# An antibody Fv against the cysteine protease Prp

The starting design is an antibody Fv modelled on the ribosomal processing cysteine protease Prp from Tissierellia bacterium.

Target: MITITFFKRQGELLGFDSSGHAGYADPGEDIVCAGVSAILYAVANTLSERGANAYIEEGDNRLRVKIVDMSYQDPAIQAVLRVAWTGVIGIEEEYGKFLKIKSKEE

Starting design: VH: QVQLVQSGAEVKKPGASVKVSCKASGYSLTDNFVHWVRQAPGQGLEWMGRIYTYSGTTKYAPRLQDRVTMTRDTSTSTVYMELSSLRSEDTAVYYCASPRRNSEYWGQGTTVTVSS VL: DVVMTQSPLSLPVTLGQPASISCKSSQSLEHSDGITVVNWFQQRPGQSPRRLIYQLSKRSPGVPDRFSGSGSGTDFTLKISRVEAEDVGVYYCLQPLQDPYLFGQGTRLEIK

Folding the sequences together gives this model.
Amino acid sequence: MITITFFKRQGELLGFDSSGHAGYADPGEDIVCAGVSAILYAVANTLSERGANAYIEEGDNRLRVKIVDMSYQDPAIQAVLRVAWTGVIGIEEEYGKFLKIKSKEE
Amino acid sequence: QVQLVQSGAEVKKPGASVKVSCKASGYSLTDNFVHWVRQAPGQGLEWMGRIYTYSGTTKYAPRLQDRVTMTRDTSTSTVYMELSSLRSEDTAVYYCASPRRNSEYWGQGTTVTVSS
Amino acid sequence: DVVMTQSPLSLPVTLGQPASISCKSSQSLEHSDGITVVNWFQQRPGQSPRRLIYQLSKRSPGVPDRFSGSGSGTDFTLKISRVEAEDVGVYYCLQPLQDPYLFGQGTRLEIK
């Protein structure tokens, strides 16, 4: 199961921490893992390309992304982060046995 | 070859304004944070503020907030910093800087001299 | 505001020897989940500043591994394991955690 925790501050997103393996199918054939990875990496790469001062940490079945300065307050940066939220919620609706989404106030 | 190229040196009198340009080459500066940093002669670095070129949203250092304006022209990949009501203590080298991925690009600097 | 205070302000070093520059912040530079936000810059004579280290200990591209950043809480260190002639210049720490961003005063590194 994939667990994705979104970090929030007063209703605004700071980032997310995704870990685990969906277990929908074998590695290389797991469309749930592939779908989640495509959404989250697109958001991470977008923040990085824009210089949004994002901390990005990758590991075995883990991606942690957090904006570490006040740039998260820009509405366009919030829109980028909302793509991650909206996208993975849509996957959870179809594949909720393999994906759990949480949020944490900071 | 990615670089930021700034406008040339300026000499101004007290009370005037100066507008420094910073143009990206080798990439398009349409969706980036750009910071301005100045350095008075023999002194350290002072952060002046930032602009996000996509939205035009700015944040200024409080010491300069009433005199600094940052703008952008995304069609030319150029940002501008304007400092008004110049004083002798505004004599400095002015730098633009822009982070992108794990890199940070700096302009060559623009010397502004304020003298009566 | 989060103020950064560097020491020493002048650092003469013999070629090939280690160098260490200290930076203290007026408040913790730890973001949530233990992420610490300190950057270090080098300015060689007559040049623009260059970022060496970001987010405490990450080296920017092209920065030699003889440069390392470390620290926690309010105390941070930039180390050069073996000083080379090209390392002459002024070094600045920066907190980019809160607006306004504030640099340390700078440490001038010189060869004895």

Every structure and outcome here is computed, and no binding has been measured. Numbering is sequential along each chain. HC and LC mark the antibody's heavy and light chains, and unprefixed residues belong to the target.

The heavy chain covers the helical residues Ser48 to Arg50 and reaches across to Asp74 and Ile77. The light chain lies against strand residues Tyr55 and Lys66 and the Val68 to Met70 stretch.

## HC Arg100Lys/LC Asp33Gln

HC Arg100, in CDR-H3, forms a salt bridge with Glu49. LC Asp33, in CDR-L1, pairs with Lys66 but sits near the like-charged Glu106. The variant is predicted to bind better and becomes the working design. The lysine keeps the bridge, while the glutamine packs on Phe7 and makes a backbone hydrogen bond to Arg64. Relief of repulsion may help, though neither mutation is isolated.

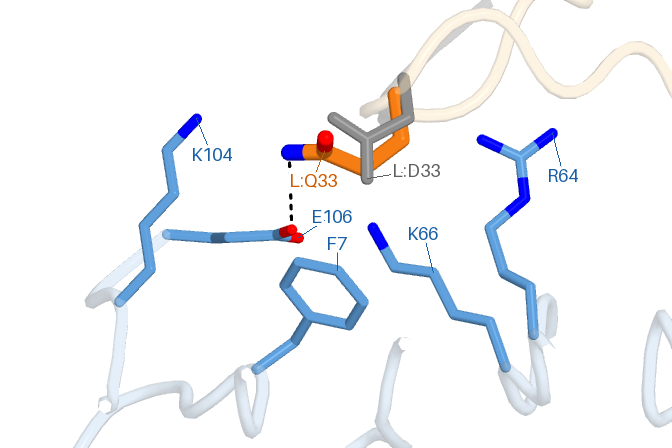
LC Asp33Gln near Phe7, Arg64, Lys66 and Glu106, with the old side chain gray, the new one orange and target residues blue. Here and below, any dashes link polar atoms that lie close in one sampled model; a bond that most other predictions lack is treated as absent in the text.

## HC Phe33Glu/Tyr52Phe

HC Phe33, in CDR-H1, packs on Ala52, Ser71 and Ile77 and bonds backbone to backbone with Arg50. HC Tyr52, in CDR-H2, lies against Asp74 and Ile77. Interaction is predicted to be strongly disfavoured. The pose shifts: the glutamate pairs with Arg50 and bonds to Asn53 but approaches Asp69, and the phenylalanine rests on Ser71 and Asp74. Both positions leave Ile77, suggesting that polar contacts cannot replace this packing.

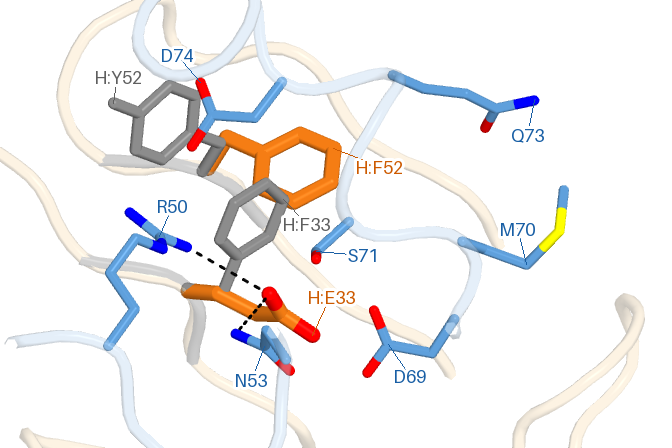
HC Phe33Glu/Tyr52Phe near Arg50, Asn53, Asp69 and Asp74, with the old binder laid onto the new pose.

## HC Arg101Phe

HC Arg101, in CDR-H3, has a salt bridge with Glu49 and a backbone bond to Ser48. Binding likely gets stronger, and the mutation is kept. The phenylalanine preserves the backbone bond and packs on both residues, apparently making up for the lost charge pair.

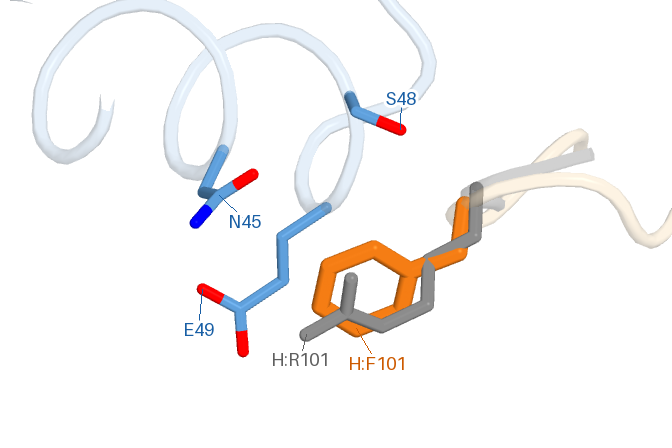
HC Arg101Phe beside Asn45, Ser48 and Glu49.

## HC Phe33Tyr/Tyr52Thr

HC Phe33 packs on Gly51, Ala52, Ser71 and Ile77, while HC Tyr52 touches Ile77 and Asp74 and hydrogen-bonds to Arg50. Predicted affinity falls far below that of the working design. No reliable pose emerges. The added hydroxyl may crowd the site, or threonine may be too short to replace a ring.

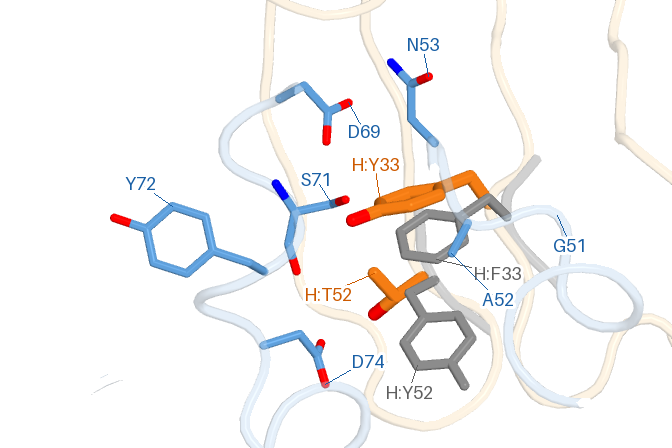
HC Phe33Tyr/Tyr52Thr laid onto the earlier pose, near Gly51, Ala52, Ser71 and Asp74.

## HC Ser55Gly/Phe101Ile

HC Ser55, in CDR-H2, hydrogen-bonds to Asp74, and HC Phe101 rests on Ser48 and Glu49. The computed effect is a large reduction in binding. Glycine makes no lasting contact, and isoleucine packs on Ser48, Ala54 and Ile56 without the backbone bond. The salt bridge from HC Arg50 to Asp69 also goes. Either mutation could be responsible.

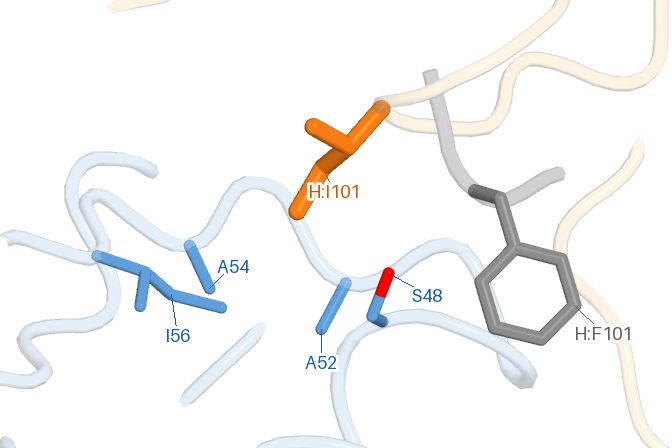
HC Phe101Ile near Ser48, Ala54 and Ile56, with the old binder laid onto the new pose.

## LC His31Asp

LC His31, in CDR-L1, packs on Lys66 and Val68 and bonds to the Val68 backbone. The variant is predicted to be about equivalent and is not kept. Aspartate gains a salt bridge with Lys66, probably an even trade for the histidine's contacts and a lost bond from LC Ser32 to Lys66.

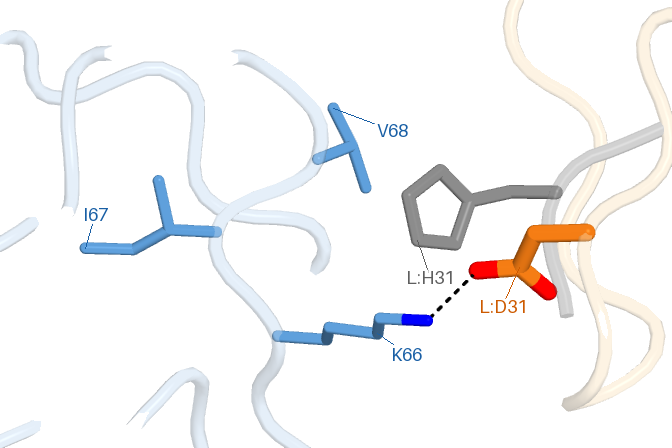
LC His31Asp beside Lys66, Ile67 and Val68.

## HC Phe33Glu

Here HC Phe33, which packs between Gly51, Ala52, Ser71 and Ile77, changes alone. Interaction is expected to be heavily disfavoured, and the model cannot place the antibody with confidence. This mutation is damaging by itself, plausibly because it puts a charge on a largely nonpolar patch.

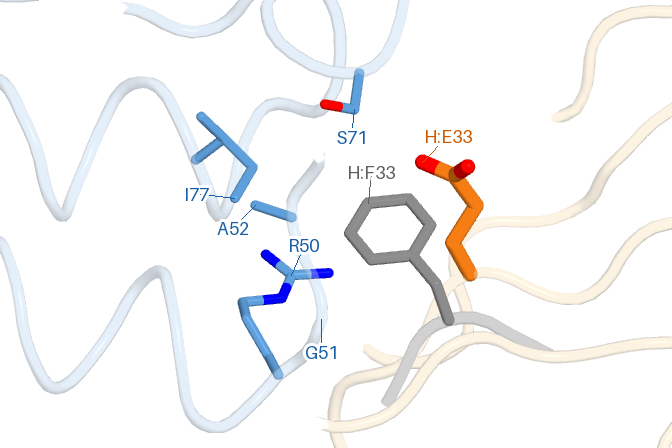
HC Phe33Glu among Arg50, Gly51, Ala52, Ser71 and Ile77.

## LC Leu97Tyr

LC Leu97, in CDR-L3, packs on Val68. Binding likely gets neither stronger nor weaker, so leucine stays. Tyrosine only grazes Val68 and Asp69, and LC His31 loses its Lys66 packing and Val68 backbone bond. These contacts seem to matter little.

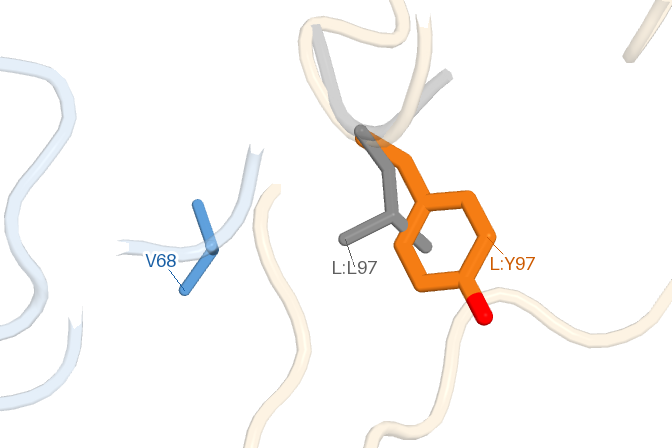
LC Leu97Tyr beside Val68.

## LC Leu97Asp

The same leucine on Val68 now becomes a small acidic residue. Predicted affinity stands above that of the working design, and the mutation is carried forward. Aspartate also just brushes Val68 and Asp69, with the same losses at LC His31, while LC Val37 gains packing on Tyr55. The contacts do not clearly explain the gain.

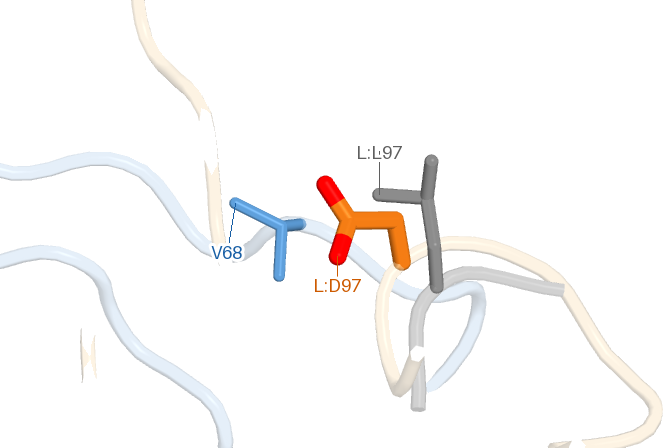
LC Leu97Asp beside Val68.

## LC Ser60Asp

LC Ser60, in CDR-L2, has no steady contact with the target. The computed effect is neutral, and serine stays. Aspartate is likewise out of reach, which probably explains the result, although LC His31 loses a hydrogen bond to Lys66.

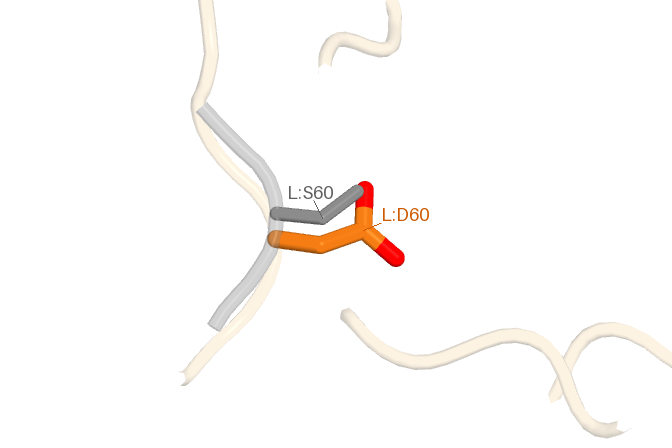
LC Ser60Asp, with no target residue close enough to draw.

## LC Pro96Tyr

LC Pro96, in CDR-L3, makes a backbone hydrogen bond to Asn53. The variant is predicted to bind worse. Tyrosine keeps the bond and adds packing on Asn53, so lost contact is not the explanation. Its bulk may fit poorly against this target loop.

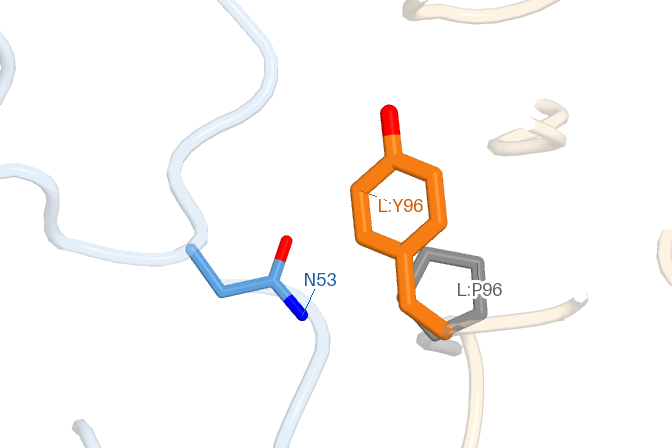
LC Pro96Tyr beside Asn53.

## HC Phe101Arg

This reverts HC Phe101, on Ser48 and Glu49, to the original residue. Interaction is expected to be essentially unaffected, and phenylalanine stays. Arginine restores the Glu49 salt bridge and keeps the Ser48 backbone bond. The ring's earlier advantage therefore looks uncertain or dependent on context.

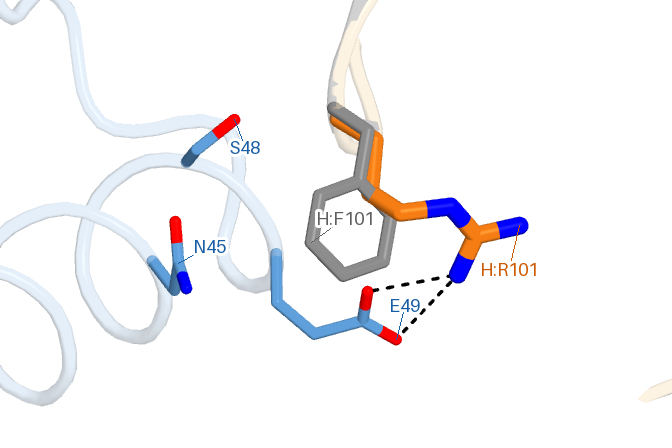
HC Phe101Arg beside Asn45, Ser48 and Glu49.

## LC Tyr101His

LC Tyr101, in CDR-L3, hydrogen-bonds to Asn53 and Asp69. Binding likely gets weaker. Histidine holds only Asp69, and new packing by LC His31 on Lys66 and LC Asp99 on Met70 does not compensate. The shorter side chain probably cannot span both partners.

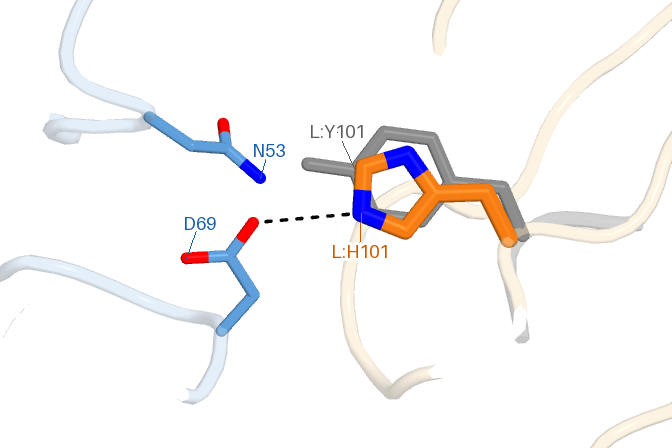
LC Tyr101His near Asn53 and Asp69.

## HC Asp31Tyr/LC His31Gln

HC Asp31, in CDR-H1, forms a salt bridge with the target's Arg50, while LC His31 touches Lys66 and Val68. Modelled affinity drops far below that of the working design, with no dependable pose. Since LC His31 tolerated aspartate, the lost bridge is the likelier cause, but this is not tested separately.

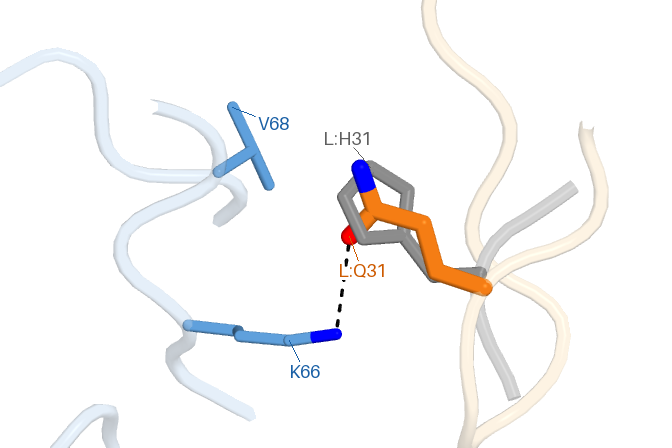
LC His31Gln near Lys66 and Val68.

## LC Ile35Met/Pro96Ala

LC Ile35, in CDR-L1, packs on Tyr55, Arg64 and Lys66, and LC Pro96 bonds through its backbone to Asn53. The predicted effect is an improvement, and both mutations are kept. Methionine extends the packing to Phe7, alanine retains the backbone bond, and LC Asp99 engages Met70, while LC His31 and LC Ser32 lose contacts. A longer, flexible side chain may suit the strand surface, though either mutation could supply the gain.

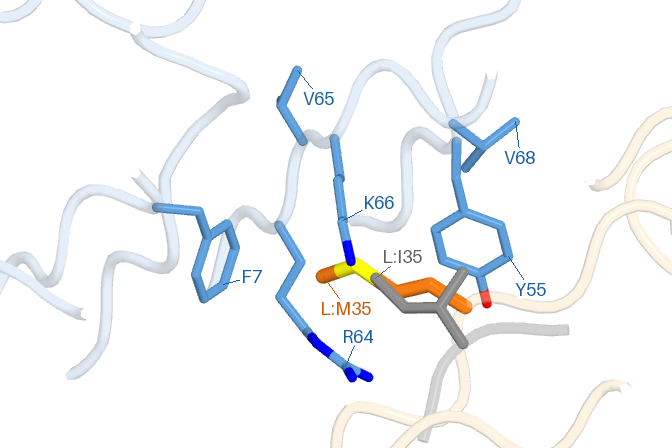
LC Ile35Met against Phe7, Tyr55, Arg64 and Lys66.

## HC Asn32Gly/Ser55Asp

HC Asn32, in CDR-H1, hydrogen-bonds to the Glu49 backbone, and HC Ser55 to Asp74. The variant is predicted to be far worse, and its placement is uncertain. Glycine removes a bonding side chain and aspartate would face a like charge, so both are plausible causes.

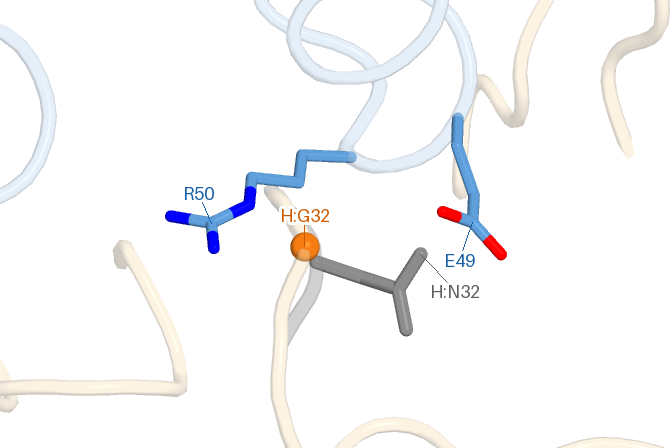
HC Asn32Gly laid onto the earlier pose, near Glu49 and Arg50.

## HC Arg50Met/LC Gln98Asp

HC Arg50, in CDR-H2, forms a salt bridge with Asp69, while LC Gln98, in CDR-L3, only skims Val68. Interaction is predicted to be disfavoured. Methionine scarcely reaches Asp69 and Ser71, aspartate makes no steady contact, and LC Gln33 leaves Phe7. The missing bridge is a likely but unconfirmed cause.

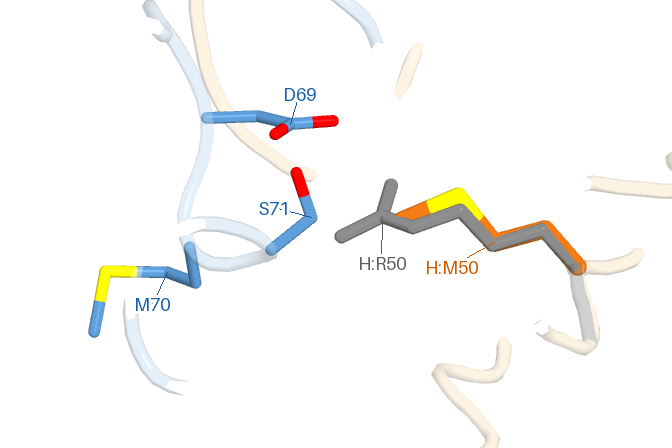
HC Arg50Met near Asp69, Met70 and Ser71.

## What the predictions favour

The best design carries HC Arg100Lys/Arg101Phe and LC Asp33Gln/Ile35Met/Pro96Ala/Leu97Asp. It is predicted to bind far better than the start, with a confidently modelled interface.

Final design: VH: QVQLVQSGAEVKKPGASVKVSCKASGYSLTDNFVHWVRQAPGQGLEWMGRIYTYSGTTKYAPRLQDRVTMTRDTSTSTVYMELSSLRSEDTAVYYCASPKFNSEYWGQGTTVTVSS VL: DVVMTQSPLSLPVTLGQPASISCKSSQSLEHSQGMTVVNWFQQRPGQSPRRLIYQLSKRSPGVPDRFSGSGSGTDFTLKISRVEAEDVGVYYCLQADQDPYLFGQGTRLEIK

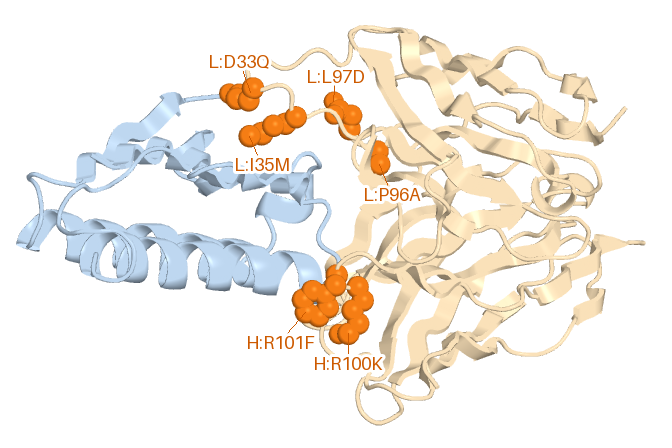
The final complex, with the target pale blue, the binder pale orange and side chains that differ from the start as orange spheres.

The predictions favour an intact heavy-chain core, most clearly HC Phe33 on the Ala52 and Ile77 patch. Paired mutations also point to keeping aromatic HC Tyr52, acidic HC Asp31 against the target's Arg50, basic HC Arg50 against Asp69, and the hydrogen bonds of HC Asn32 and HC Ser55. HC position 101 accepts phenylalanine or arginine, both of which keep the Ser48 backbone bond.

On the light chain, the models favour LC Tyr101 spanning Asn53 and Asp69, and aspartate at LC position 97 for unclear reasons. Neutral LC Gln33 near Glu106, flexible LC Met35 across Phe7 and Tyr55, and small LC Ala96 each have support only as part of a pair. The changes to avoid are an acid at HC position 33, a bulky ring at LC position 96, and loss of the polar partners of the target's Arg50, Asn53, Asp69 and Asp74.